# Reviewing a nanobody against a Thermofilum thioredoxin domain-containing protein

The target is a thioredoxin domain-containing protein from Thermofilum, or possibly one domain of it. Its site combines a hydrophobic patch on a helix with a nearby strand and loops.

Target sequence: MRGTERLEEGLSQNGVYVYGAGRWVLSEKIPLDADGFYVVYFSNTMCGACRKFNETWFKLTKELSGATFVVVLCDWFARSCRSETAKRLFEIFDVHVSPTLVFLVRENGKITRMYKHEGTITAEGFLAVFDAFKRALGEK

Starting nanobody: EVQLQASGGGLVQAGGSLRLSCAASRSIRGLIQLGWYRQAPGKQRELVASIILFVGINYPDSVKGRFAISRDNAENTVYLQMNSLKPEDTAVYYCNTLDANGTDFWGQGTQVTVSS

Folding the sequences together gives this model.
């Protein structure tokens, strides 16, 4: 509820958004430039499956900690995107299916673990991957 | 699948230079991370240089200012220029790539030996 109301205003515009302090904030740059655990959600405004998945995404990201949550929003992939930053990320991660999730860990200036999930995922599936990534971090 | 072939190692005196090459079997343009690692006998493999497509270049303090990673997309080749070499740089050097799906590819190593 809390983040959903602010996010609706922020998520109509193509762009890259980072969750922090209970709200989604538009980023003018690629927000993956520090070490950490990231979950990146690639979405399109014209995607029906994305609209269904949004309920799961916003609920889980409000409840989970230990990762930086990012939304990359275009109208229709890199081909139809009104944000240069979002377009660039679609191209970099070679995203041609939406929703698409990228789970990514950076350590010591490099990507040490990455998983790309194409298509929708259940809350249980999301949590399974999320918890596996967090467990791997703890084992280091 | 990307096949990687590292070359350019050898024996060099301290203070000298070497340039390592890593040829890829297909285009490196879309690879999200390119890197060089080294492993000395009895030690763990360590990163010595990386390029992350959306961040840029990174070096650990031990080689910063002495080593330079670069790439040539037309030649599908990643380079490591190593200057001011020290005996501590003696190791097997490996190149590595990560694609947009998170798949890791490793090359064969090339030996670098720096004599005092």
């Amino acid at each position: 509820m809390r983040g959903t109301e602010r996010l609706e205003e922020g998520l109509s515009q193509n762009g890259v958004y980072v969750y922090g302090a209970g709200r989604w904030v538009l980023s003018e740059k690629i927000p993956l430039d520090a070490d950490g655990f990231y979950v990146v959600y690639f979405s399109n405004t014209m995607c029906g499956a994305c609209r269904k998945f949004n309920e799961t995404w916003f609920k889980l990201t409000k409840e989970l900690s230990g990762a930086t949550f990012v939304v990359v929003l275009c109208d229709w992939f890199a081909r139809s995107c009104r944000s240069e930053t979002a377009k660039r990320l679609f191209e970099i991660f070679d995203v041609h299916v939406s929703p698409t999730l990228v789970f990514l860990v950076r350590e010591n200036g490099k990507i040490t673990r990455m998983y790309k999930h194409e298509g929708t995922i259940t809350a249980e599936g999301f949590l399974a991957v999320f918890d596996a990534f967090k467990r791997a971090l703890g084992e280091k | 699948e990307v096949q990687l072939q590292a070359s350019g190692g050898g024996l060099v005196q301290a203070g000298g230079s070497l340039r390592l090459s890593c040829a890829a079997s297909r285009s490196i343009r879309g690879l999200i991370q390119l890197g060089w690692y080294r492993q000395a006998p009895g030690k763990q493999r360590e990163l010595v240089a990386s390029i992350i497509l959306f961040v840029g270049i990174n070096y650990p303090d031990s080689v910063k200012g002495r080593f330079a990673i670069s790439r040539d997309n037309a030649e599908n080749t990643v380079y490591l220029q190593m200057n001011s070499l020290k005996p501590e740089d003696t190791a097997v050097y490996y190149c590595n790539t990560l694609d947009a799906n998170g798949t890791d590819f490793w090359g064969q190593g090339t030996q670098v030996t720096v004599s005092s």

All structures and binding effects here are computed, not measured. Numbering runs sequentially along each chain rather than by an antibody scheme. Each mutant is made from, and compared with, the best design so far, called the parent.

## Q33V and N101E

Binder Q33, in CDR1, rests against target K110 and I111 and hydrogen-bonds to the I111 backbone. N101, in CDR3, hydrogen-bonds to target K116. The mutant is predicted to bind far worse and has no reliable pose. Losing either bond could contribute, and valine's side chain cannot hydrogen-bond.

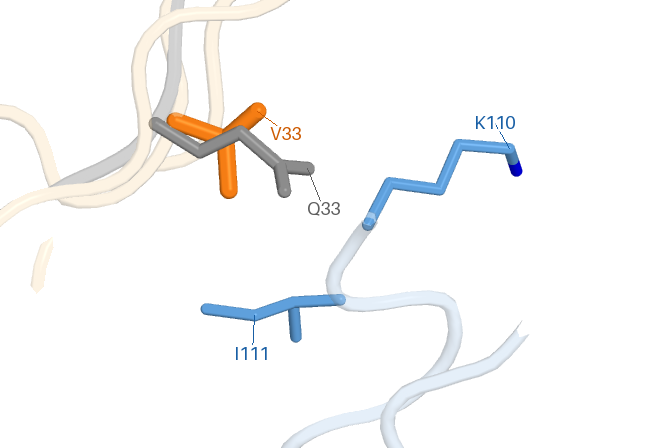
Q33V laid onto the parent's pose beside target K110 and I111, with the old side chain gray, the new one orange and target residues blue. In every panel, a dashed line is a polar contact in that particular model; the description keeps to bonds found in a majority of the models.

## L53F, N58Y and G102M

In CDR2, L53 touches target I92, while N58 meets target G109 and bonds to the N108 backbone. Binder G102 grazes target M114. Computed binding goes down, and the placement is uncertain. Every swap adds bulk, so crowding is plausible.

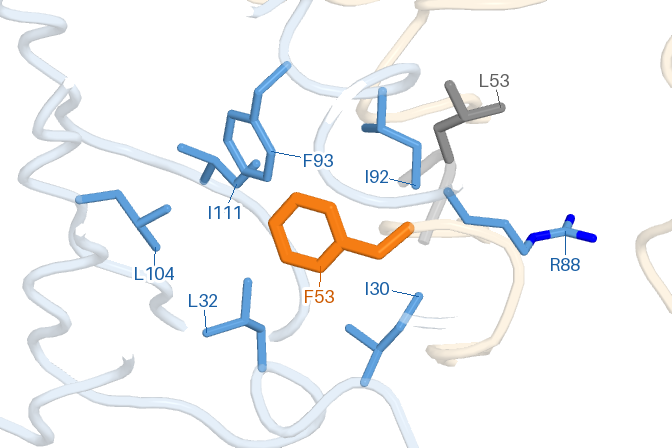
L53F near target I30, L32, I92 and F93.

## Q33Y, F54I and L98I

Binder Q33 and L98 both contact target I111, and binder F54 lies across target I30, L32, I92, F93 and I111. These swaps are expected to reduce affinity sharply. Without a dependable pose, their effects cannot be separated.

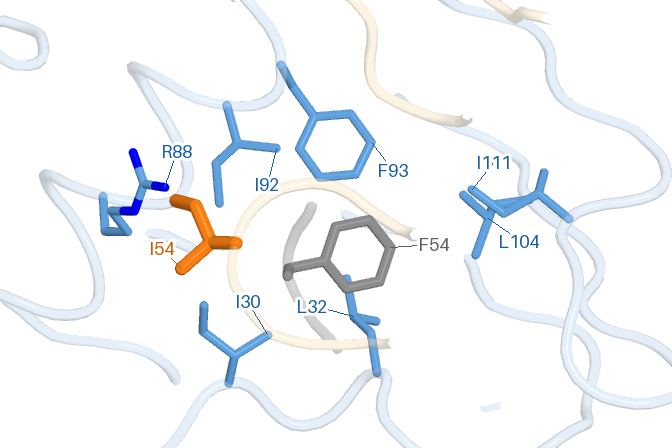
F54I laid onto the parent's pose among target I30, L32, I92, F93 and I111.

## S50T, N101F and G102S

Binder S50 hydrogen-bonds to the backbone of target G109, while binder N101 bonds to target K116 and G102 skims target M114. The mutant is far inferior by the score. Its pose is unresolved, though disturbed hydrogen bonding may be involved.

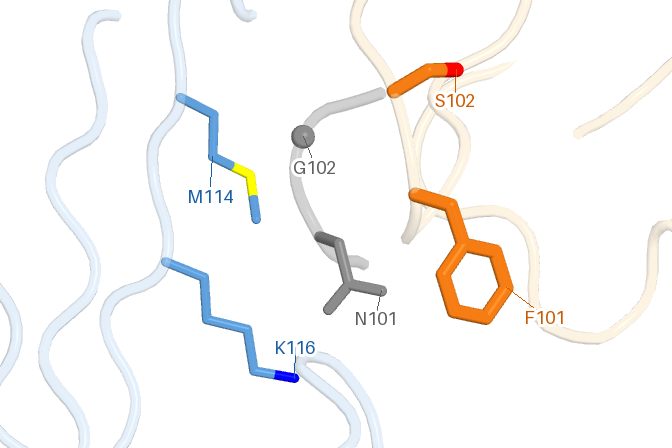
N101F and G102S laid onto the parent's pose near target M114 and K116.

## L53F, D99S and N101R

Binder L53 contacts target I92. In CDR3, D99 brushes target M114 and N101 bonds to target K116. The combination is predicted to be damaging, and no trustworthy pose is available to explain why.

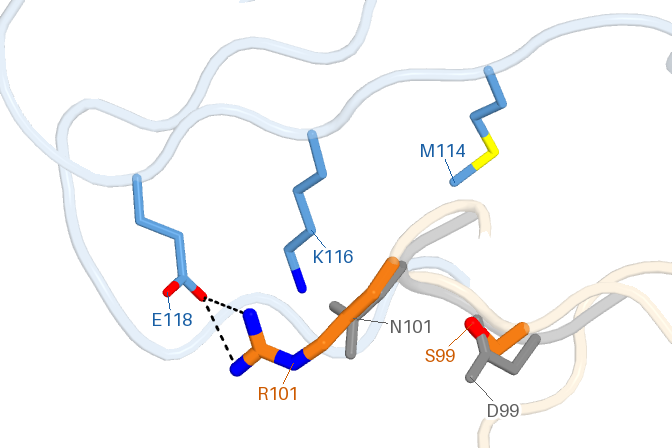
N101R and D99S near target M114, K116 and E118.

## Q33R and L98E

Binder Q33 and L98 both lean on target I111, with Q33 also bonding to its backbone. Computed binding drops steeply, leaving no clear pose. Burying charges beside a hydrophobic isoleucine is a likely cost.

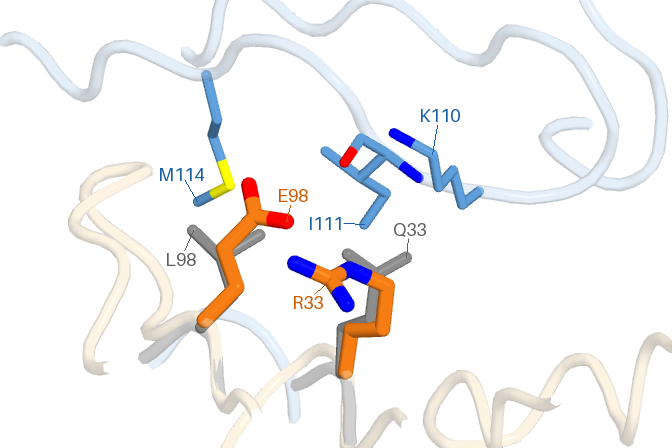
Q33R and L98E laid onto the parent's pose by target K110, I111 and M114.

## L53S and G102L

Binder L53 sits against target I92, and binder G102 just reaches target M114. This mutant is predicted to bind much worse and cannot be placed reliably. Serine may be too polar for the patch, or leucine too large for the CDR3 position.

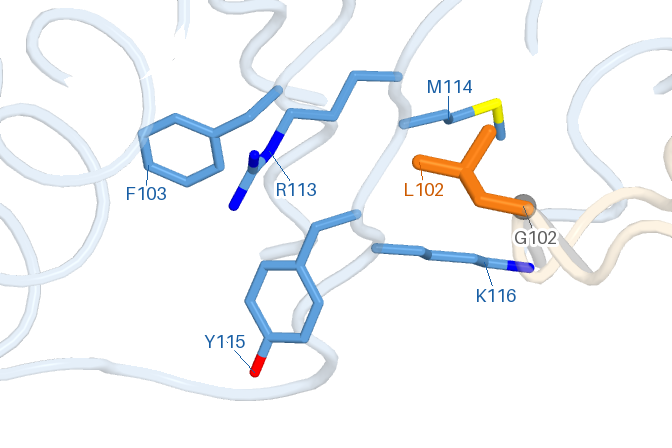
G102L laid onto the parent's pose near target M114, Y115 and K116.

## Q33W and F54Y

Binder Q33 holds the target strand at I111, while F54 covers the hydrophobic patch around target I92 and F93. The pair is predicted to be severely damaging. The pose is uncertain, but tryptophan may not fit where glutamine does.

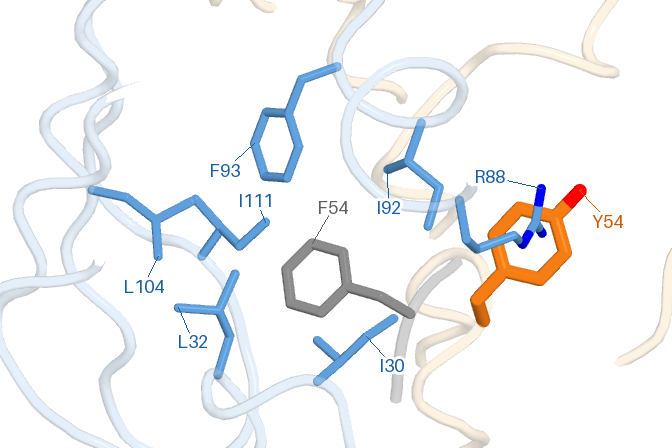
F54Y laid onto the parent's pose among target I30, L32, I92 and F93.

## Q33Y and N58L

Binder Q33 and N58 hydrogen-bond to the target backbone at I111 and N108, respectively. Replacing both is expected to reduce affinity greatly. No firm pose emerges, perhaps because these amides help align the binder.

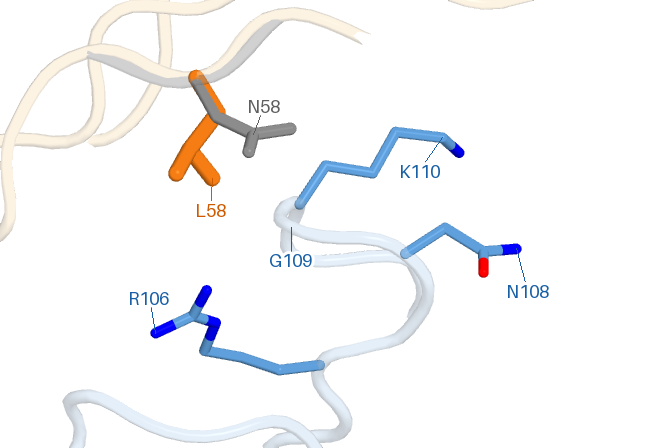
N58L laid onto the parent's pose beside target R106, N108 and G109.

## I32L, F54G and N101R

Binder I32 touches target I92 and F93, F54 spans the same patch, and N101 bonds to target K116. The swaps are predicted to be tolerated, with about the same binding, and the parent stays.

Binder L32 contacts target F93, I111 and M114, while G54 makes only glancing contact. Binder R101 forms a salt bridge with target E118, and binder I52 reaches target R106. These gains may offset the missing ring, or the ring may contribute less than its contacts suggest.

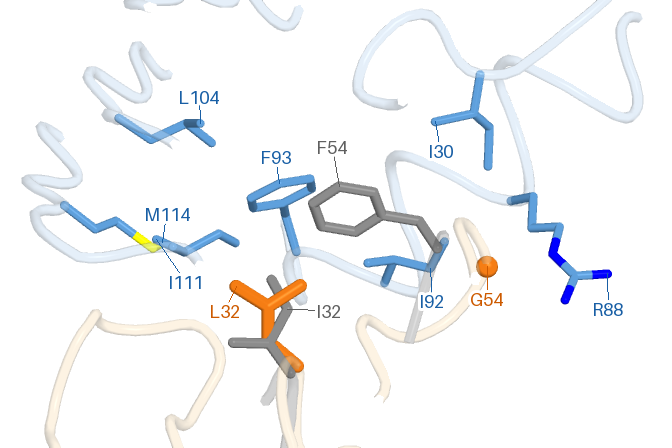
F54G and I32L with target I30, I92, F93, I111 and M114.

## G30R, F54G and G56I

Binder G30 and G56 have no steady target contact, whereas F54 occupies the hydrophobic patch. The mutant is predicted to bind far better and becomes the parent.

In CDR2, I56 now lies against target L32 and D33, L53 gains target I30 and L32, and I52 gains target R106. Binder R30 grazes target E91, I92 and D94. The hydrogen bonds from binder Y37, N58 and N101 to target K110, N108 and K116 disappear. Removing the ring may let aliphatic side chains settle onto the patch. Since F54G also appears in the preceding, neutral mutant, its partners probably matter.

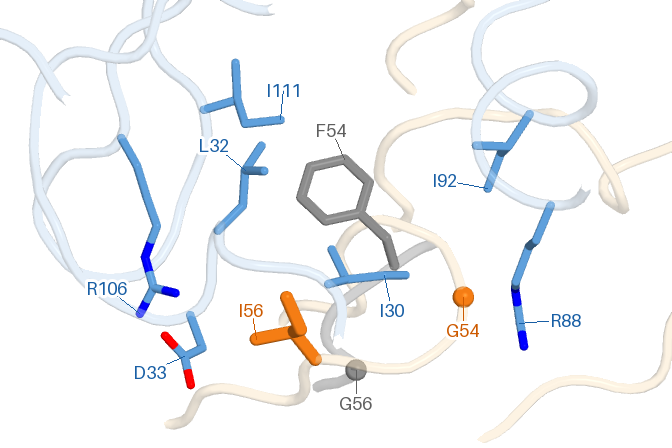
F54G and G56I with target I30, L32, D33 and I92.

## R29V and I52R

Binder R29 brushes target I92, and binder I52 nestles against target R106, K110 and I111. Computed binding falls heavily. The pose changes: V29 bonds through its backbone to target R106, while R52 touches target I92 and bonds to the E91 backbone. Arginine probably suits the original, positively charged surroundings poorly.

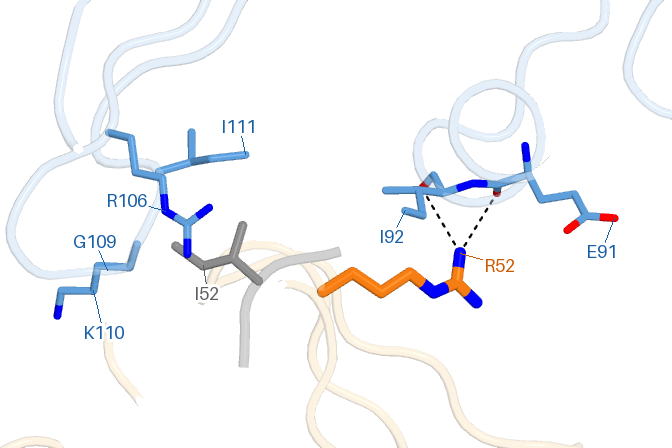
I52R with target E91, I92, R106, K110 and I111.

## Q33Y, V55W and L98V

Binder Q33 and L98 meet target I111, while V55 lightly touches target I30 and R88. The mutant is much inferior by the score and lacks a credible pose. Losing the glutamine's backbone bond is again a possible cause.

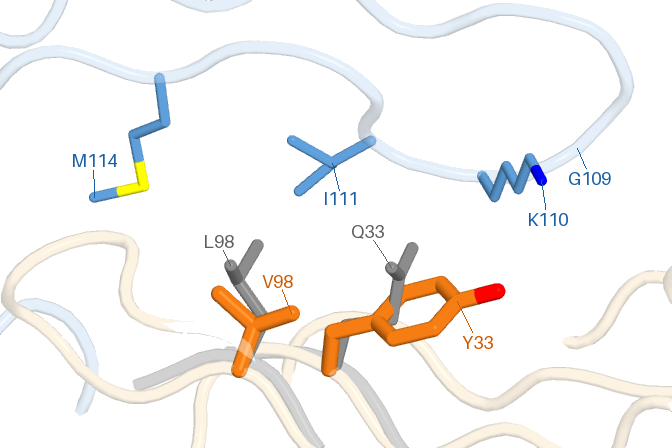
Q33Y and L98V laid onto the parent's pose by target K110, I111 and M114.

## N58D and A100W

In this parent, N58 hydrogen-bonds to target R106 and the G109 backbone, and A100 rests on target F93. The swaps are predicted to be highly damaging, with no settled pose. Aspartate cannot donate a hydrogen bond as asparagine does, and tryptophan may crowd the helix.

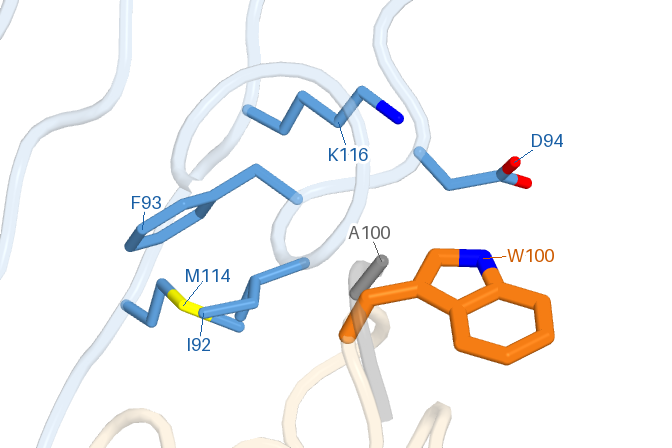
A100W near target I92, F93, D94 and M114.

## L53A and A100S

Binder L53 contacts target I30, L32, I92 and F93, and binder A100 also touches F93. The pair is expected to enhance affinity and is carried forward.

A53 keeps only target I30, and S100 stays on target F93. Binder R30 gains a bond to the backbone of target E91, and binder I32 gains target I111 and M114. A smaller residue at 53 may let CDR1 sit closer, although neither swap is tested alone.

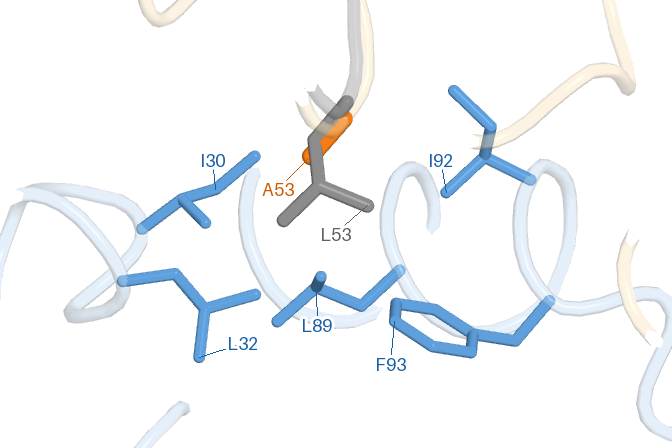
L53A among target I30, L32, I92 and F93.

## N58S and S100Y

Binder N58 bonds to target R106 and G109, while S100 touches target F93. The mutant is predicted to bind far worse.

S58 keeps the R106 bond but loses G109, and Y100 contacts target F93 and D94. Binder R30 loses its bond to target E91, and binder I32 loses target I111. Tyrosine, like tryptophan earlier, may wedge the surfaces apart, but both mutants also alter N58.

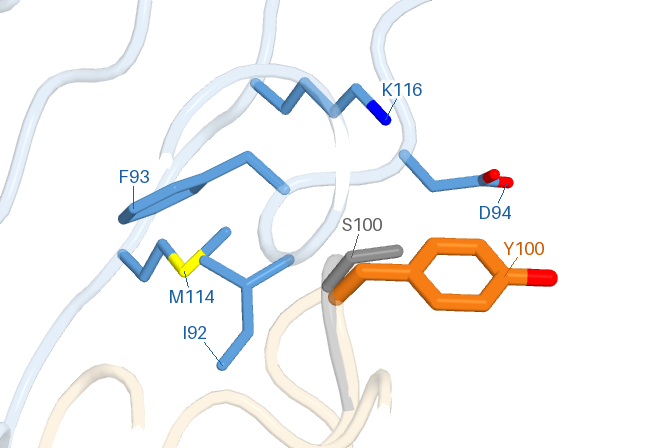
S100Y near target F93, D94 and M114.

## Q33N and V55I

Binder Q33 contacts target K110 and bonds to the I111 backbone, while V55 skims target I30 and R88. Computed binding goes down sharply.

N33 retains the glutamine's contacts, I55 meets target I30, I52 gains target G109, and binder D104 forms a salt bridge with target K110. However, binder I32 loses target I111, and N58 loses its bond to target G109. The shorter amide may shift the binder, but the contacts do not readily explain so large a drop.

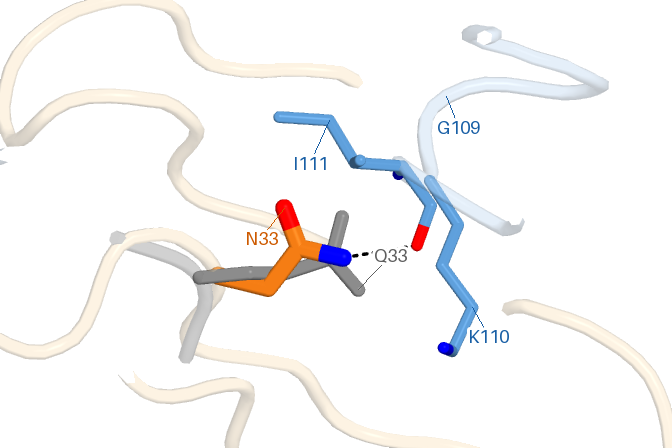
Q33N beside target G109, K110 and I111.

## The resulting design

The best design carries G30R, L53A, F54G, G56I and A100S. It is predicted to bind far better than the start, with a confidently modelled interface.

Final sequence: EVQLQASGGGLVQAGGSLRLSCAASRSIRRLIQLGWYRQAPGKQRELVASIIAGVIINYPDSVKGRFAISRDNAENTVYLQMNSLKPEDTAVYYCNTLDSNGTDFWGQGTQVTVSS

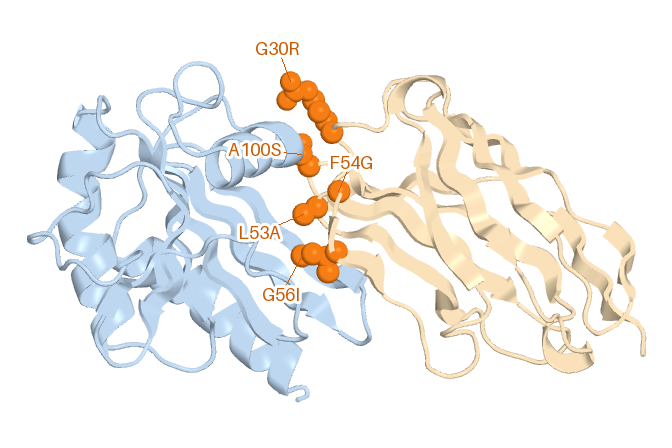
The final complex, with the target pale blue, the binder pale orange and side chains that differ from the start as orange spheres.

## What this target wants

Along target R106 to I111, the predictions favor hydrogen bonds from binder Q33, S50 and N58, supported by hydrophobic I52 and L98. Every mutant altering these positions fares worse, though always alongside other swaps.

Over target I30, L32, I92 and F93, they favor small binder residues at 53 and 54, flanked by aliphatic side chains at 32 and 56. Binder R30 suits the acidic edge, bonding to the backbone of target E91 and forming a salt bridge with target D94 in the final model. Binder position 100 appears best kept small.

The predictions argue against charge at binder positions 33, 52 and 98, aromatic bulk at 33, 53 and 100, and even conservative replacements for Q33 or N58.